Target, Pyrroline-5-carboxylate reductase catalytic N-terminal domain-containing protein: MKIGIIGAGNIGGNLTRRLAALGHDVSVANSRGPETLTELAEETGATPVRAEDAARGAEIVVVTVP

Starting minibinder: GNKETIQMNLDVIYKYKDGTILGYDPENKEIVIIIDSSKNYKEEDVIKKVLKIVKKPKKIKRDMVRAIKKGKKKTPYGILIKKIFNLEIN

Co-folded model of the target and the binder:
């Protein structure tokens, strides 16, 4: 399914890895922009996006707040 | 700095003791899970909650929609309130 992850700290990064490994279509965002997420995206196959786009078409959105 | 804030208008269905919020966005028809990273909890327990929800999204969404239609007085998930969230993200 399509899942949006907003926030890529410890919990958001772990969720991105776990959900992508299960075969979900994961979009991941943070406050700094998708270019700061290239390494996580290459590792997991998740799609780095801007925060405003992470919920687009998702069935589930996870937001991690500090 | 470059603080980024997102706004979400959610029907709050359940609040976990660790501060995790389970909500529903009726405009976008999405399940929304808000995790408070500042809370003192085990990360794996929070991750397990998310994974459990992801396993049965249609059932949970149906139960949320039913709870919203019943209003605040009766909900299978506890407290139902409508709230506008301004979420600071990292």
């Amino acid at each position: 399914m399509k899942i949006g992850i907003i926030g890529a700290g410890n919990i958001g990064g772990n969720l991105t890895r776990r959900l992508a490994a299960l075969g979900h279509d994961v979009s991941v965002a943070n406050s700094r922009g998708p270019e700061t997420l290239t390494e996580l995206a290459e590792e997991t196959g998740a799609t780095p996006v801007r925060a405003e786009d992470a919920a687009r078409g998702a069935e589930i959105v996870v937001v991690t707040v500090p | 700095g470059n603080k980024e804030t997102i706004q979400m208008n959610l029907d709050v269905i359940y609040k976990y003791k660790d501060g995790t919020i389970l909500g529903y966005d009726p405009e976008n028809k999405e399940i929304v899970i808000i995790i408070d990273s500042s809370k003192n909890y085990k990360e794996e327990d929070v991750i397990k909650k998310v994974l459990k929800i992801v396993k049965k999204p249609k059932k949970i969404k149906r139960d949320m929609v039913r709870a919203i239609k019943k209003g605040k007085k009766k909900t299978p998930y506890g407290i139902l309130i409508k709230k506008i969230f301004n979420l600071e993200i990292n």

All structures and binding changes here are computed predictions, not measurements.

## Mutant 1

V54W enlarges a binder helix residue that rests against target I3, L19, H24 and I60. Can it be regarded as beneficial for predicted binding?

No, it is highly detrimental, and the starting sequence remains the working design. The binder adopts a different pose, with W54 against target I6, G7, N30 and S31. Tryptophan is probably too bulky for the space valine fills.

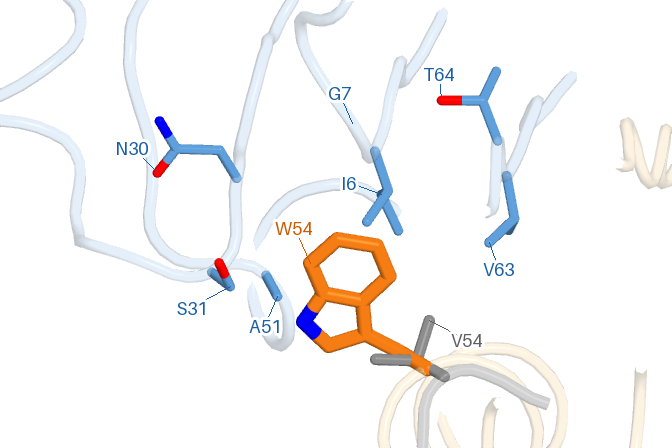
V54W near target I6, G7, N30 and S31, with the old binder overlaid on the new pose (old side chain gray, new orange, target residues blue). Each close-up shows one of several predicted models, with close polar atoms joined by dashes; the text goes by what most predictions agree on, which may be fewer bonds.

## Mutant 2

Binder E4 touches target S31, L51 meets target L19, and E88 grazes target T64 to P66. Does E4L+L51H+E88R raise predicted binding?

It doesn't; binding is about level, and the mutations are dropped. L4 still touches target S31, H51 shifts to target L22, and R88 stays peripheral. Small gains and losses may cancel.

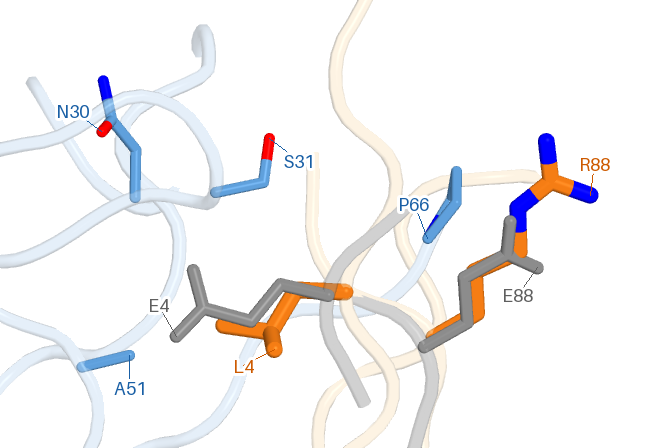
E4L and E88R with target N30, S31, A51 and P66.

## Mutant 3

Binder P57, in the helix, touches only target M1. How would you characterise the impact of P57R on the bound state?

The modelled complex is stabilised, and this becomes the working design. R57 keeps target M1, reaches target I60 and forms a salt bridge with target E59. The longer reach may help, as may removing proline from a helix.

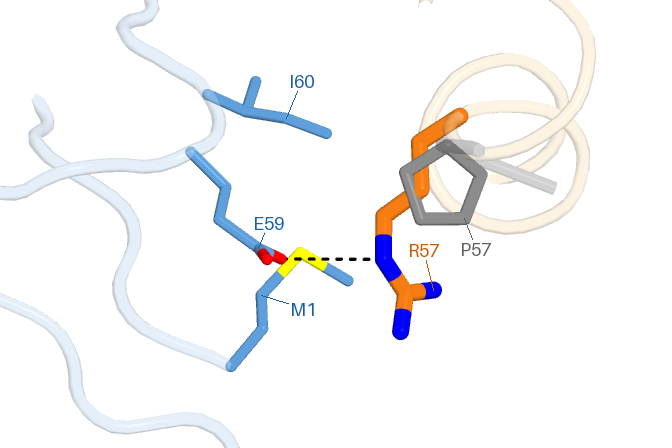
P57R with target M1, E59 and I60.

## Mutant 4

Binder E4 lies against target S31, M8 touches target V63, and E44 pairs with target R18. True or false: E4K+M8Q+E44K is predicted to outperform the working design.

False, the two roughly tie, and nothing is kept. K4 gains a salt bridge with target E52, while Q8 and K44 lose steady contact. Either the gain offsets the losses or none of these contacts matters much.

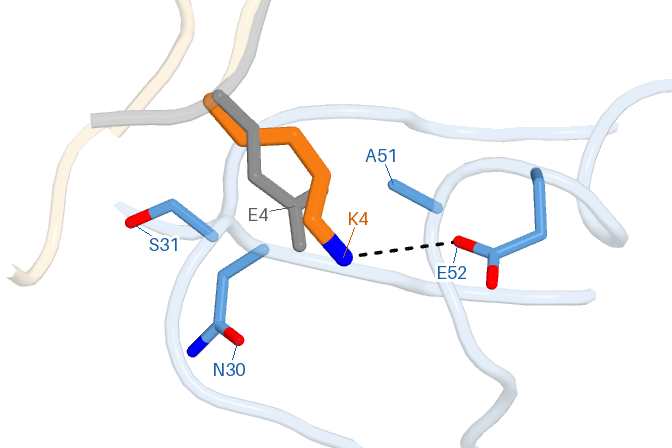
E4K with target N30, S31, A51 and E52.

## Mutant 5

E4K alone reverses the charge of the binder loop residue beside target S31. Does it represent an improvement in predicted binding?

No, it is neither better nor worse, and is set aside. K4 again bridges to target E52, apparently to little effect, perhaps because water competes for both charges. This suggests that the previous mutant's losses are also cheap.

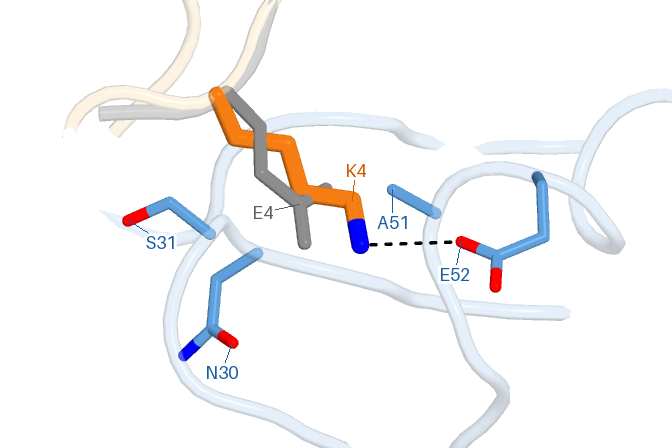
E4K beside target S31 and E52.

## Mutant 6

Binder E30, on a strand, only brushes target A55, A58, E59 and V61. Is E30R expected to benefit engagement of the target?

No, it is inconsequential and is not kept. R30 hydrogen-bonds to the backbone of target A55 and A58, but binder I31 loses its backbone bond to target E59, possibly an even trade.

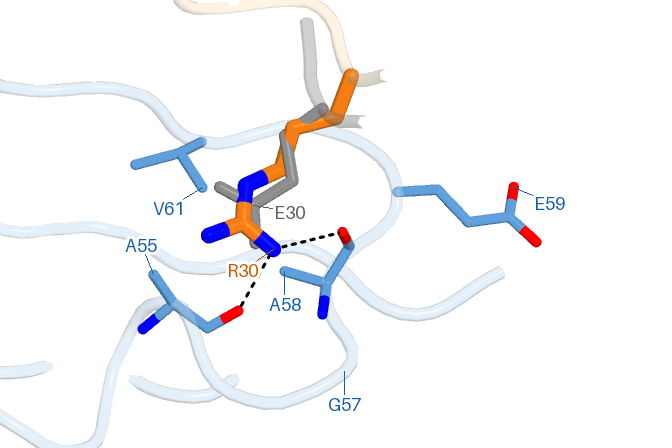
E30R with target A55, A58, E59 and V61.

## Mutant 7

Binder I31 pairs its backbone with target E59 and V61, D36 skims target V65 and P66, and R57 contacts target M1, E59 and I60. Say whether I31Q+D36N+R57K raises predicted binding.

It doesn't; it lowers it, so the working design stands. Q31 keeps the backbone bonds, K57 keeps the salt bridge, and N36 settles against target V65. These contacts don't explain the drop, though losing a strand-favoring isoleucine might contribute.

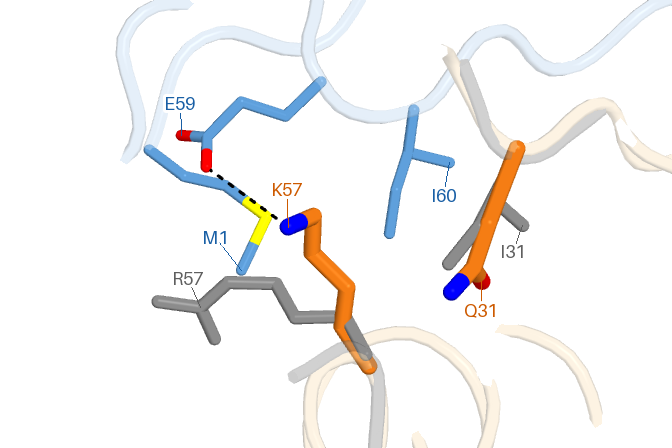
R57K and I31Q with target M1, E59 and I60.

## Mutant 8

Binder E4 touches target S31, I34 grazes target V63 and V65, and E43 leans on target N10 and I11. How does E4L+I34F+E43A affect the bound state?

The predicted complex is destabilised, and the mutant is discarded. L4 moves to target A51, and A43 retains only target I11. F34 meets target V63 while binder I6 loses it, so the ring may crowd its neighbours, but no mutation is isolated.

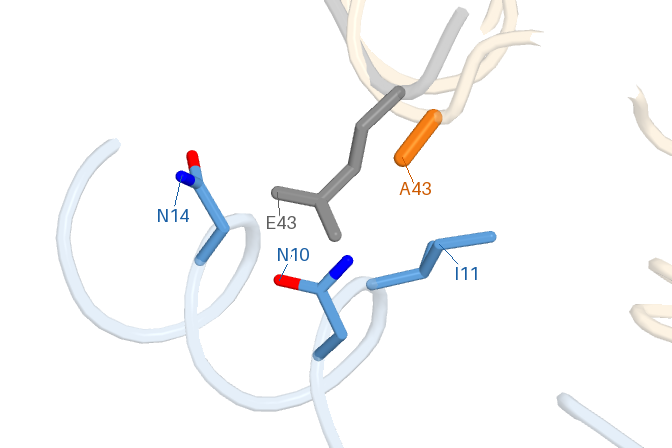
E43A with target N10, I11 and N14.

## Mutant 9

E44Y replaces the binder glutamate that forms a salt bridge with target R18. True or false: this mutant is expected to bind better than the working design.

False, they come out about equal, and E44 stays. Y44 hardly reaches target R18, so the salt bridge appears dispensable.

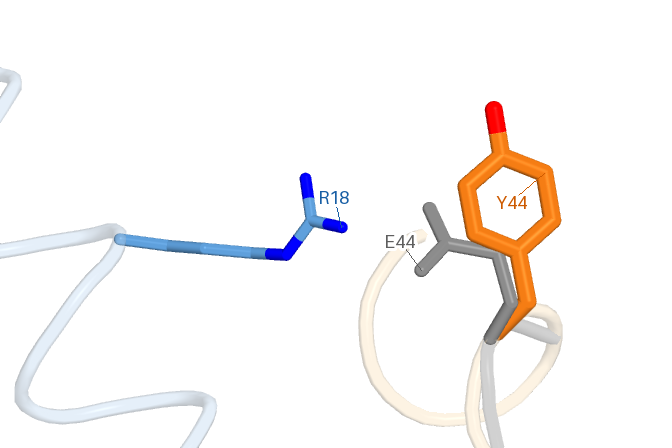
E44Y with target R18.

## Mutant 10

Binder I31 bonds to the backbone of target E59 and V61, E44 pairs with target R18, and I89 sits against target I6 and S31. Is I31K+E44D+I89K an improvement in predicted binding?

No, it is a large regression and is dropped. K31 trades its strand pairing for bonds to the backbone of target A55 and A58, D44 loses steady contact, and K89 exchanges target I6 for A51. Replacing two isoleucines with charges plausibly disturbs both pairing and nonpolar packing, though the blame cannot be divided.

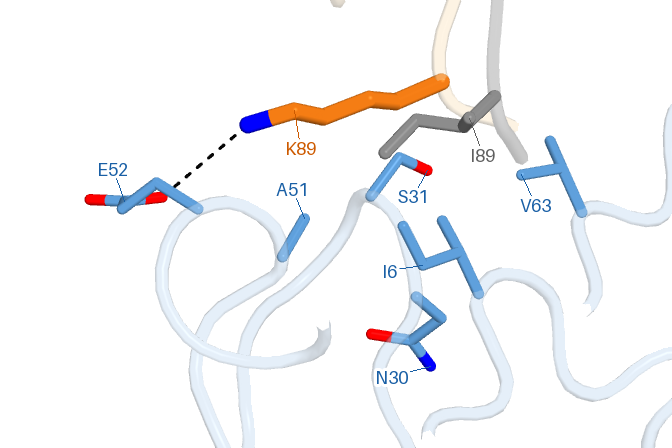
I89K with target I6, S31, A51 and V63.

## Mutant 11

E43D shortens the binder side chain lying against target N10 and I11. Can it be considered beneficial for modelled binding?

No, it makes little difference, and E43 stays. D43 touches only target I11, which binder I35 no longer reaches. The contact with target N10 seems to matter little.

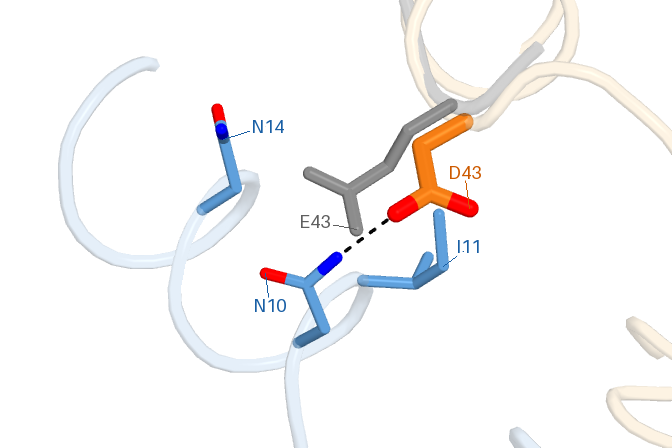
E43D with target N10, I11 and N14.

## Mutant 12

Binder E4 touches target S31, E30 brushes target A55, A58, E59 and V61, and I84 has no steady target contact. Say whether E4K+E30R+I84D raises predicted binding.

It does, and all three join P57R in the working design. K4 bridges to target E52, and R30 bonds to the backbone of target A55 and A58, this time with binder I31's pairing intact. D84 makes no steady contact. Since E4K and E30R are each neutral alone, the gain may come from their combination or indirectly from I84D.

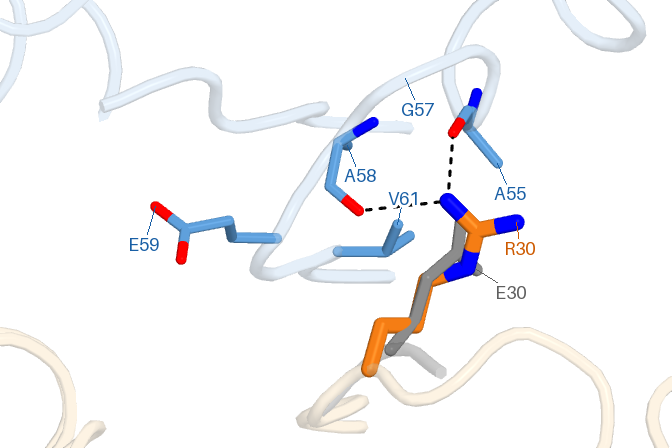
E30R beside target A55, A58 and E59.

## Mutant 13

The binder's terminal N90 bonds through its backbone to target S31 and touches target P66. What impact does N90Q have on the bound state?

Its predicted stability is essentially unaltered, so N90 stays. Q90 adds hydrogen bonds with target R32 and T64 and touches target V65. Extra contacts at a potentially mobile chain end may be worth little.

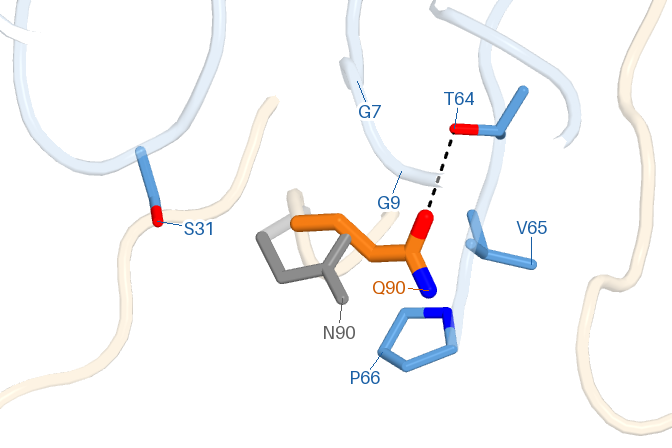
N90Q with target S31, T64, V65 and P66.

## Mutant 14

Binder K4 pairs with target E52, I35 nestles among target I11, V62 and T64, and L87 covers target V63 and V65. True or false: K4H+I35V+L87I would beat the working design in predicted binding.

False, it would underperform, and it is not kept. H4 loses the salt bridge, V35 loses target V62, and I87 loses target V65. Thinner hydrophobic packing is a plausible cause, though binder I31 also loses its bond to target E59.

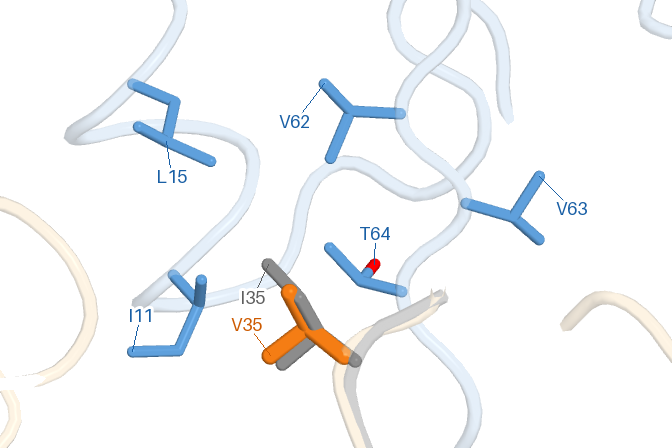
I35V with target I11, V62 and T64.

## Mutant 15

Binder I34 grazes target V63, I35 bonds to the backbone of target V63 and V65, and L87 rests on those same residues. Does I34F+I35M+L87I improve predicted binding?

No, it is a severe regression and is discarded. F34 presses on target V63, M35 loses target V62 and the backbone bond to target V65, and I87 also loses that valine. Binder I6 comes away from target I6 and V63. Together the mutations probably distort the fit of the binder's sheet.

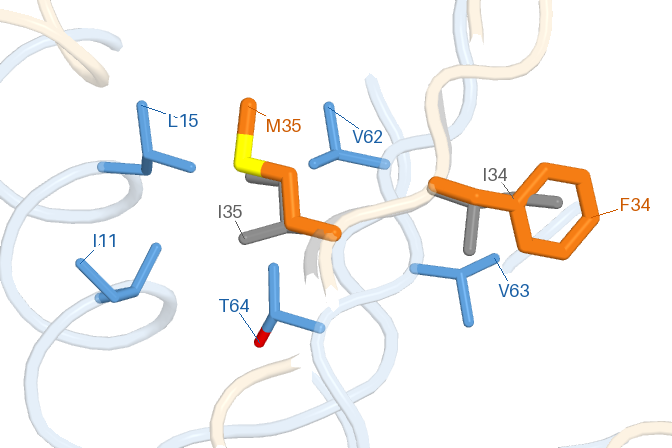
I35M and I34F with target I11, V62, V63 and T64.

## Mutant 16

Binder I31 pairs with target E59 and V61, I35 contacts target I11, V62 and T64, and E88 skims target V65 and P66. Is I31M+I35L+E88S beneficial for predicted engagement?

No, it is detrimental, and the working design stands. The backbone bonds survive, M31 adds target I60 and S88 stays marginal, but L35 loses target I11. Isoleucine's branching near the backbone may suit this strand better, although neither strand position is tested alone.

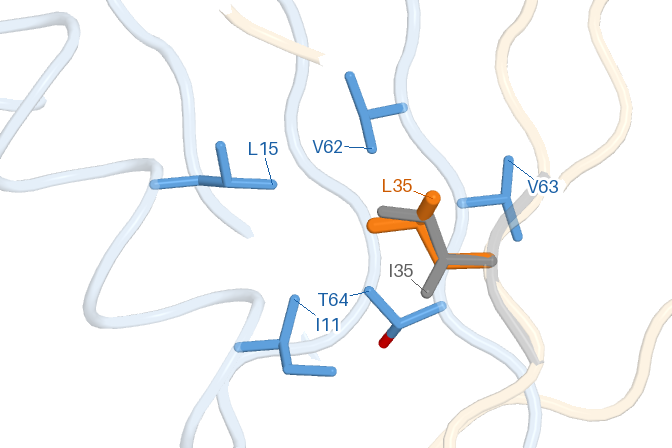
I35L with target I11, L15, V62 and T64.

## Mutant 17

In the working design, binder R57 touches target M1 and I60 without its earlier salt bridge, while binder I81 and N86 have no steady target contact. Does R57Q+I81K+N86I raise predicted binding?

It doesn't; binding is flat, and the mutations are dropped. Q57 keeps both contacts, and K81 and I86 gain none. This suggests that position 57 depends more on reach, or on avoiding proline, than on charge.

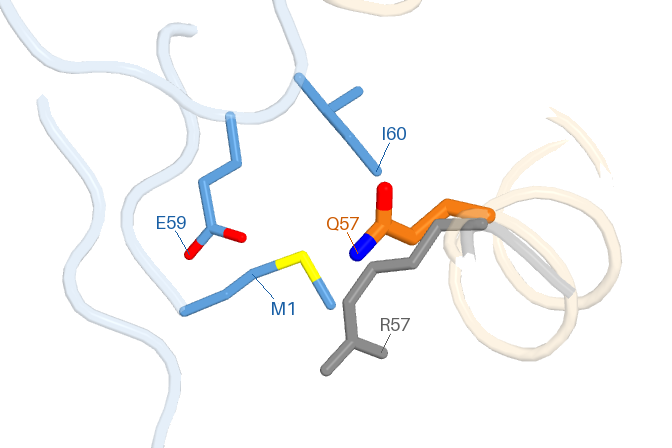
R57Q with target M1, E59 and I60.

## What the target wants

The best design by prediction is mutant 12, carrying E4K+E30R+P57R+I84D relative to the start: GNKKTIQMNLDVIYKYKDGTILGYDPENKRIVIIIDSSKNYKEEDVIKKVLKIVKKRKKIKRDMVRAIKKGKKKTPYGILIKKDFNLEIN

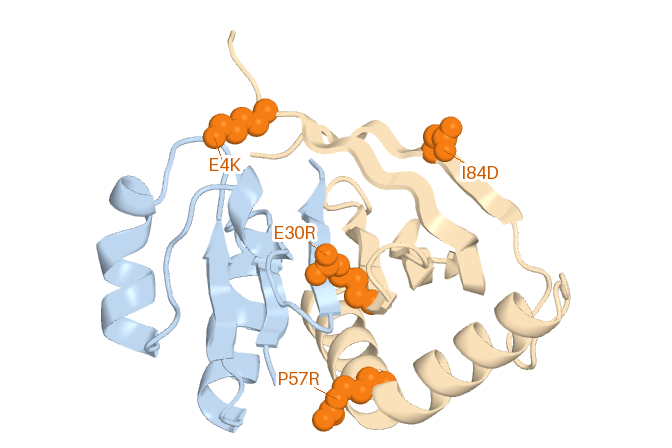
The final complex, with the target pale blue, the binder pale orange and the side chains that differ from the start as orange spheres.

The predictions favor a binder whose positions 31, 33, 35 and 37 pair backbone to backbone with target E59, V61, V63 and V65. Isoleucine appears preferable at binder 31 and 35: every mutant replacing either fares worse, though always with other mutations present.

Nonpolar side chains flank this pairing. Binder I47, V50, L51 and V54 cover target L15, L19, I3 and I60, while binder I6, M8, L87 and I89 cover target I6, V63 and V65. At the edges, the predictions favor a long side chain such as arginine or glutamine at binder 57, and binder K4, R30 and D84 as a set. Individual salt bridges seem to count for little.

The predictions disfavor tryptophan at binder 54 and, less certainly, phenylalanine at 34, isoleucine at 87 and lysine at 31 or 89.